# Designing a minibinder against YbfI

The target is the putative HTH-type transcriptional regulator YbfI from Bacteroidota.

Target sequence: MNFYKKEILRIKDDCYSNQWQIDTVIGLKNYIDNNFQENLNLDLFSRIRFVSKYHLLRLFKKYYGQTPNQYLIDKRIEKAKEYIKNGLTISETCYEVGFESLSSFSSLFKRKTGFTPRTYQKSNFR

Starting binder sequence: DEEDDEKYDELIDLFEVAHQYGLDTSAIDELLFAVDDEEFKKALKKVSKTEAKIKKKLKKKINQ

All structures and outcomes here are computed rather than measured, with each effect reflecting how a prediction rates the interface.

1. What do I12V, E39L and F40K do to the starting binder? Its I12 rests on target Y54 and L57, E39 pairs with target R111, and F40 lies against target K61 and T67. Predicted affinity decreases, so the start remains the running best. No reliable pose emerges. Reduced hydrophobic contact and a lost charge pair are both plausible costs.

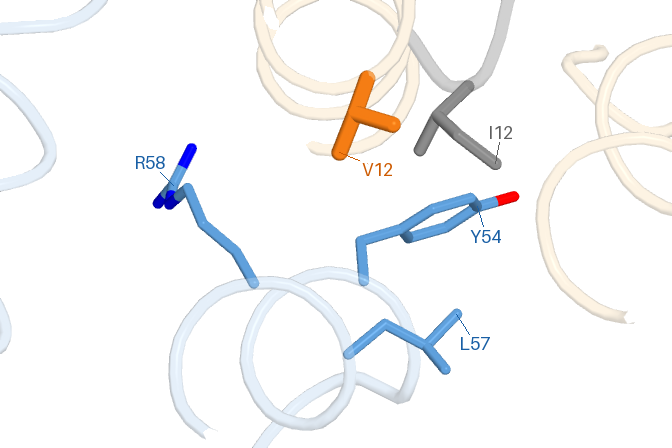
I12V beside target Y54, L57 and R58, with the old side chain gray, the new one orange and target residues blue. The close-ups each come from a single predicted structure, whose polar contacts are dashed; the text goes by what most predictions agree on, which may be fewer bonds.

2. How does the aromatic exchange Y8F and F15Y fare? Binder Y8 touches target L57 and K61 and hydrogen-bonds to the L57 backbone, while F15 touches target Y54. The mutant comes out ahead in the prediction and becomes the running best. F8 lies against target L57, R58 and K61, Y15 has no steady partner, and binder D5 loses its salt bridge to target K61. A plain ring may suit position 8 better, though neither substitution is tested alone.

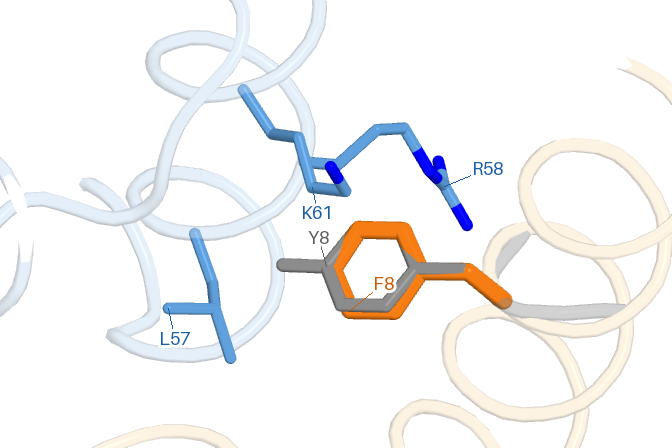
Y8F near target L57, R58 and K61, with the old binder laid onto the new pose.

3. What follows from E16A, V35A and F40L? Binder E16 touches target I11 and hydrogen-bonds to S52, the V35 side chain meets target I73 and L108, and F40 meets target K61 and T67. This mutant is expected to be a weaker binder. Its placement is uncertain, but trimming these side chains probably removes useful contact.

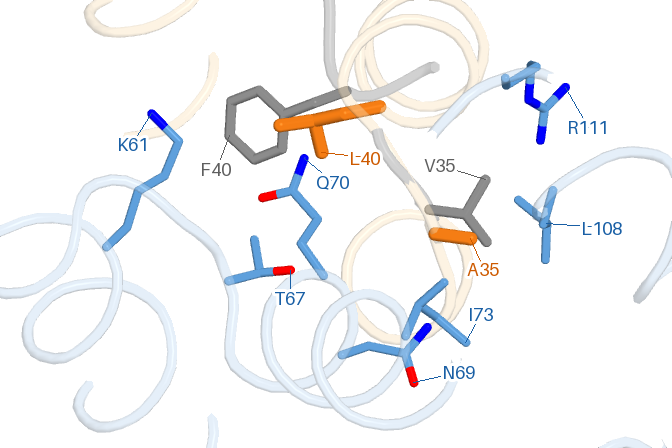
V35A and F40L with target K61, T67, I73 and L108.

4. What about L32E, A34P and V35D, where the second helix runs into a loop? Binder L32 contacts target L42 and L57, A34 grazes target T67, N69 and Q70, and V35 sits on target I73 and L108. Predicted affinity decreases sharply, with no dependable pose. A charge beside the target's leucines or a proline constraining the loop could be responsible.

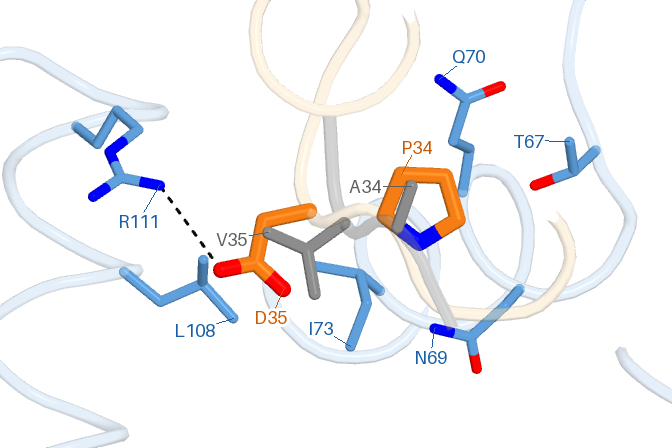
V35D and A34P near target T67, N69, Q70, I73 and L108.

5. Do E16D and E51W shift the prediction? Binder E16 reaches target I11 and S52, while E51, in the third helix, has no steady partner. The mutant scores about level with the running best and is not kept. D16 hydrogen-bonds to target H55, and target Y54 trades contacts with binder H19 and T25 for ones with D29 and L32. The gains and losses may cancel.

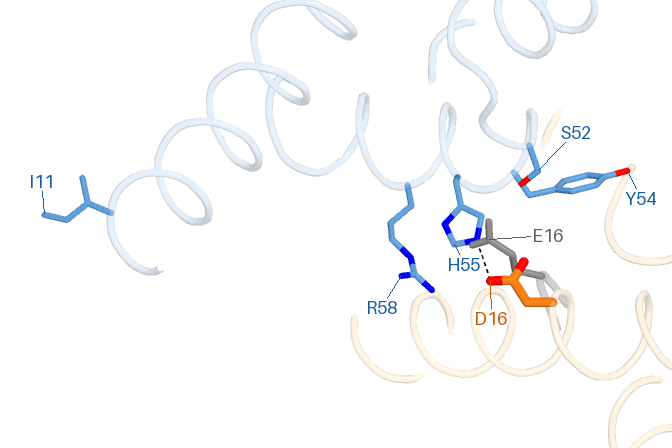
E16D among target I11, S52, Y54 and H55.

6. What happens with D37Y and K55A in the third helix? Binder D37 only brushes target Q70, as K55 does target F3 and Y4. The mutant comes out behind in the prediction. It cannot be placed with confidence, and such faint original contacts do not explain the decline.

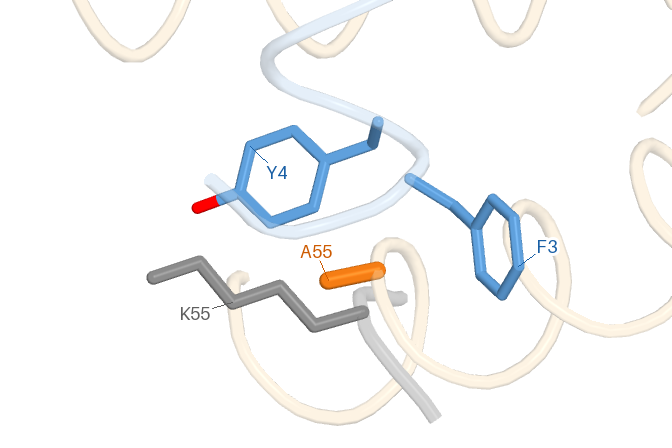
K55A beside target F3 and Y4.

7. How do D5K, Q20D and I62V compare with the running best? Binder D5 currently has no steady contact, Q20 grazes target R10 and I11, and I62 rests on target F3. Predicted affinity decreases. None of the new residues keeps a steady contact. Valine may be too short to reach target F3, and lysine may be unwelcome near target K61.

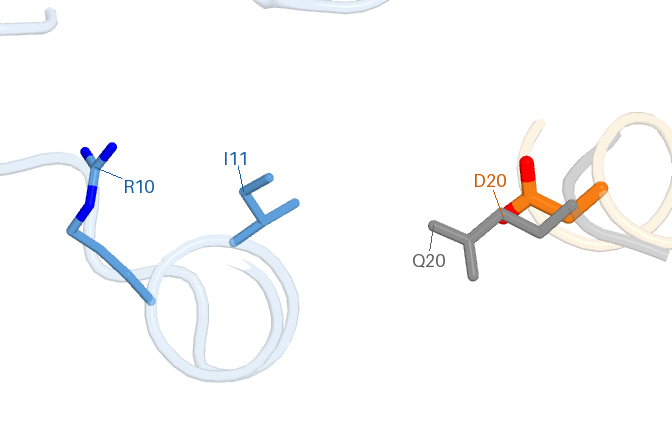
Q20D beside target R10 and I11.

8. What is the effect of E16Y, D37P and F40I? Binder E16 contacts target I11 and S52, D37 skims target Q70, and F40 leans on target K61 and T67. The mutant scores far below the running best. Without a trustworthy pose the cause stays open, but added bulk at 16, a constrained backbone at 37 and the missing ring at 40 are all candidates.

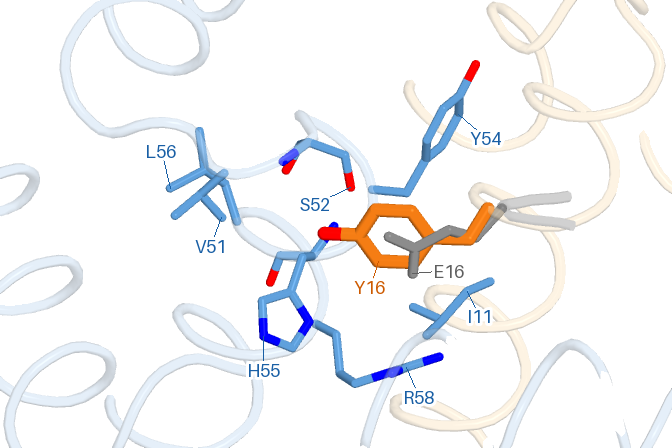
E16Y near target I11, S52, Y54, H55 and R58, with the mutant laid onto the earlier pose.

9. Where do L32A, F33Y and V35D lead? Binder L32 touches target L42 and L57, and the F33 backbone hydrogen-bonds to target N69. V35 meets target I73 and L108, with its backbone bonded to target K112. Predicted affinity increases, and all three substitutions join the running best. A32 still touches target L57, Y33 adds packing against target L40 and L42 and a hydrogen bond to the L42 backbone, and D35 bonds to target N69 while staying against I73 and L108. These new bonds may explain the gain. V35D also appears in mutant 4, so its companions there are the likelier cause of that drop.

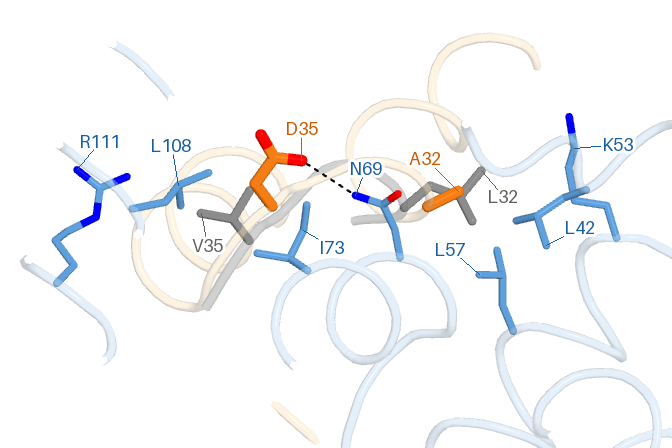
V35D and L32A with target L42, L57, N69, I73 and L108.

10. What do I12K and E38L bring? Binder I12 nestles against target Y54, L57 and R58, and E38 forms a salt bridge with target R111. The mutant is expected to be a much weaker binder, and its pose is unresolved. Lysine probably suits a largely hydrophobic site beside an arginine poorly, and leucine cannot replace the charge pair.

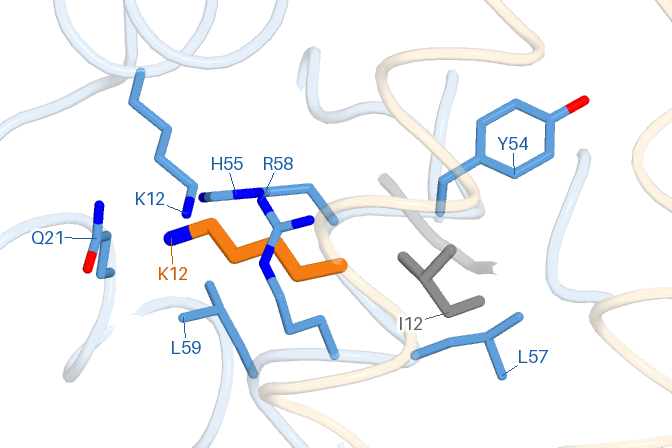
I12K near target Y54, L57 and R58, with the mutant laid onto the earlier pose.

11. How does the binder respond to A34Y, D35W and K55W? Its A34 backbone and D35 both hydrogen-bond to target N69, D35 also touches target I73 and L108, and K55 lies on target Y4. It comes out far behind in the prediction. No convincing pose is found. Large rings may crowd the loop, although the substitution at 55 could contribute too.

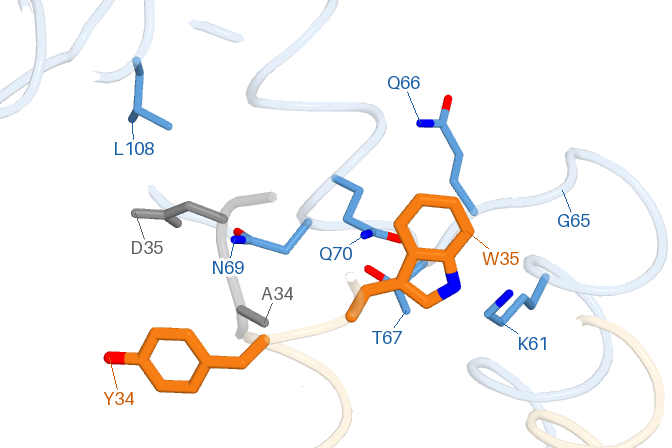
D35W and A34Y near target T67, N69, Q70 and L108, with the mutant laid onto the earlier pose.

12. What changes with Y21S, L31M and D35L? Binder Y21 lies against target E7 and hydrogen-bonds to it, L31 grazes target T67, and D35 contacts target N69, I73 and L108. The mutant scores below the running best. S21 loses touch with the target, M31 remains marginal, and L35 keeps the packing but not the bond to N69. Binder Y33 also loses its contact with target L40 and its bond to L42. The missing hydrogen bonds are a likely cost.

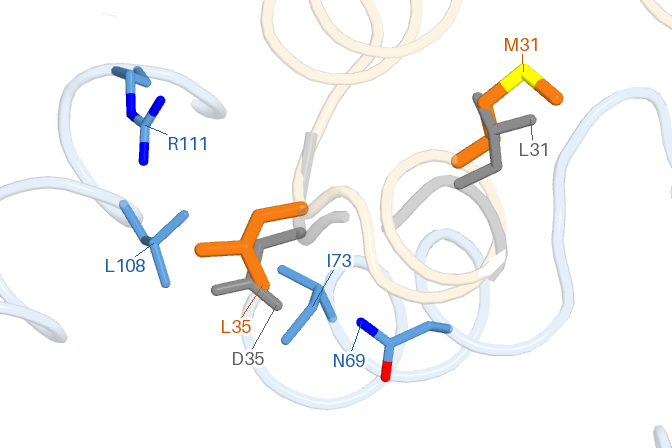
D35L and L31M with target N69, I73 and L108.

13. What comes of Y15F, E16D and A52P? Binder Y15 now touches target Y54, E16 contacts target I11, S52, Y54 and R58, and A52 has no steady partner. Predicted affinity increases greatly, making this the running best, with the original F15 restored. F15 stays on target Y54, D16 keeps the contacts with I11 and Y54 and the salt bridge to R58, and P52 makes no steady contact. Binder D37 loses a hydrogen bond to target Q70. These contacts do not explain so large a gain, and E16D brings no clear benefit in mutant 5, so no single substitution earns the credit.

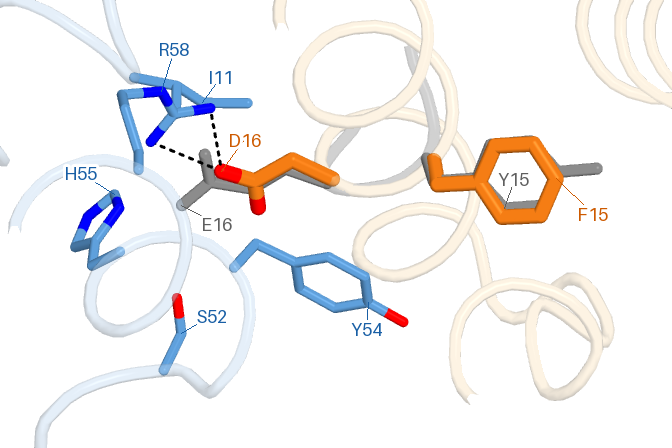
E16D and Y15F beside target I11, S52, Y54 and R58.

14. How do D5Q, D16Y and V17E play out along the first helix? Binder D5 and D16 form salt bridges with target K61 and R58, respectively, and V17 sits against target E7, I8 and I11. The mutant scores far below the running best. Q5 only brushes target K61, Y16 lies on target S52, Y54 and H55, and E17 has no steady contact. Binder D13 also loses its salt bridge to target K12. Lost charge pairs and an acid placed near target E7 probably loosen this helix's hold.

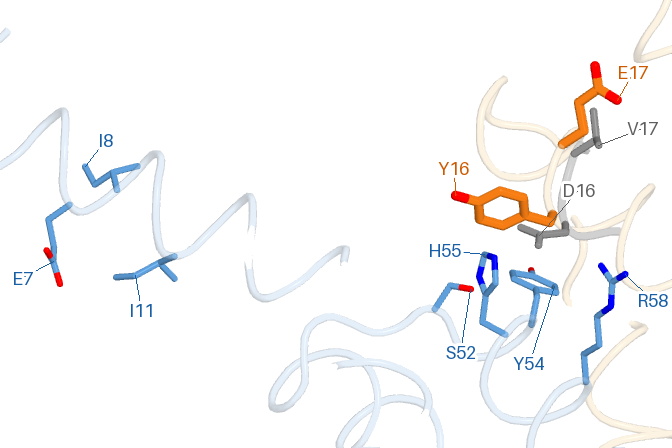
D16Y and V17E with target E7, I8, I11, Y54, H55 and R58.

15. What results from Y33F and D35A? Binder Y33 touches target L40 and L42 and hydrogen-bonds to the L42 backbone, while D35 bonds to target N69 and touches I73 and L108. Predicted affinity decreases steeply. F33 retains only its backbone bond to target N69, and A35 touches target L108 and gains a backbone bond to K112. Binder D16 also loses its salt bridge to target R58. This suggests that the hydroxyl at 33, the carboxylate at 35, or both help seat the binder.

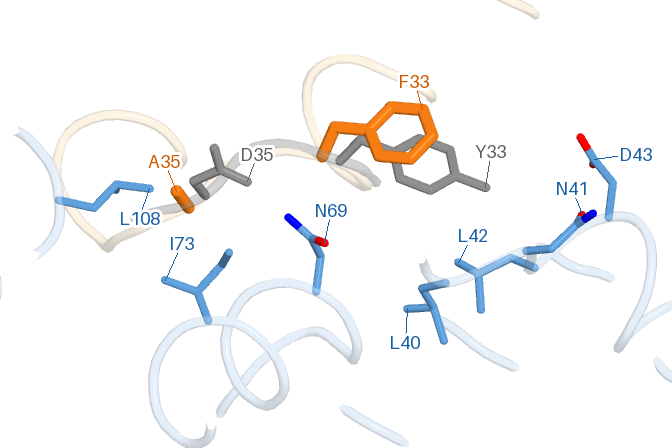
D35A and Y33F near target L40, L42, N69, I73 and L108.

16. What does the prediction make of H19L and K59F? Binder H19 rests on target Y54, and K59 on target F3. The mutant is expected to be a far weaker binder. Its pose is too uncertain to show why, but added hydrophobicity beside these aromatic residues is apparently no guarantee of a fit.

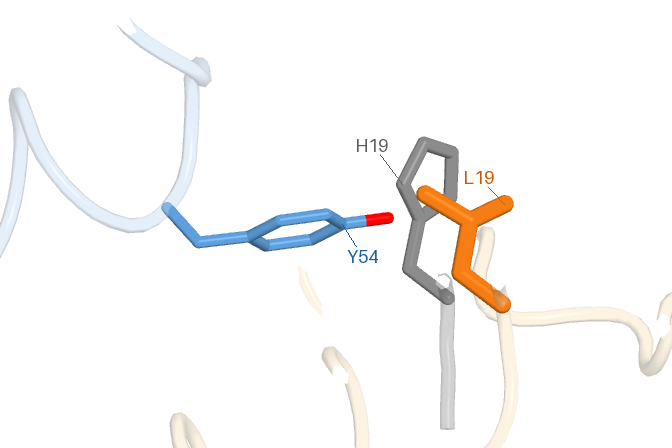
H19L beside target Y54.

17. How do E38K and T50I fare in the third helix? Binder E38 pairs with target R111, while T50 has no steady contact. The mutant comes out far behind in the prediction. Neither new residue engages the target steadily, and the salt bridge from binder D16 to target R58 also disappears. Charge reversal beside R111 is the likeliest reason, though it is not tested alone.

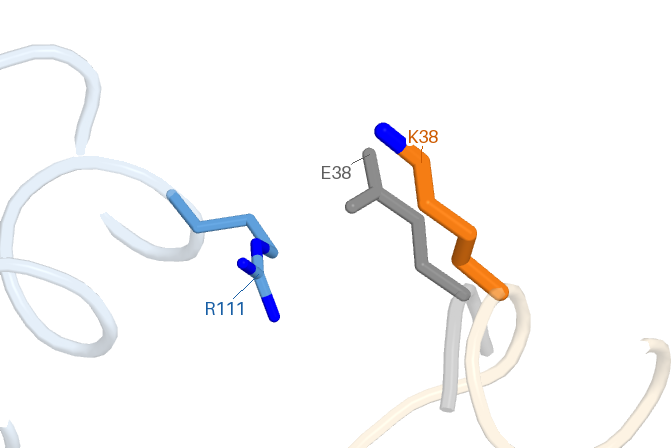
E38K beside target R111.

The best design overall is mutant 13, which is predicted to bind far more strongly than the start and has a confidently modelled interface. It carries Y8F, E16D, L32A, F33Y, V35D and A52P.

Final binder sequence: DEEDDEKFDELIDLFDVAHQYGLDTSAIDELAYADDDEEFKKALKKVSKTEPKIKKKLKKKINQ

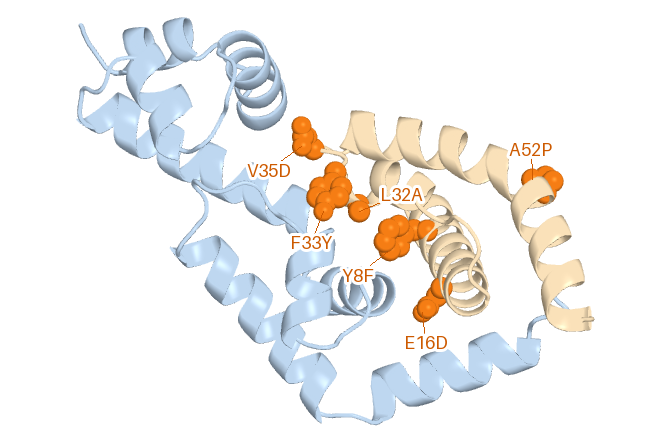
The final complex, with the target pale blue, the binder pale orange and side chains that differ from the start as orange spheres.

Along the binder's first helix, the predictions favor hydrophobic side chains interspersed with acids. F8 lies on target K61 and T67, I12 on target Y54, L57 and R58, and V17 on target E7, I8 and I11, while binder F15 and H19 both meet Y54. Acids at 5, 13 and 16 complement target K61, K12 and R58.

Further along, they favor a combination of a small residue at 32, tyrosine at 33 to reach the target L42 backbone, and aspartate at 35 to bond with target N69. Acids at 36, 38 and 39 pair with target R111, and binder K55, L58, K59 and I62 cover target F3 and Y4.

They disfavor positive charge at 12 or 38, acids at 17 or 32, tyrosine at 16, large rings or proline in the loop at 34 and 35, and replacement of binder F40 or the H19 and K59 pair. Each of these preferences is inferred from substitutions made in combination, and may depend on the surrounding sequence.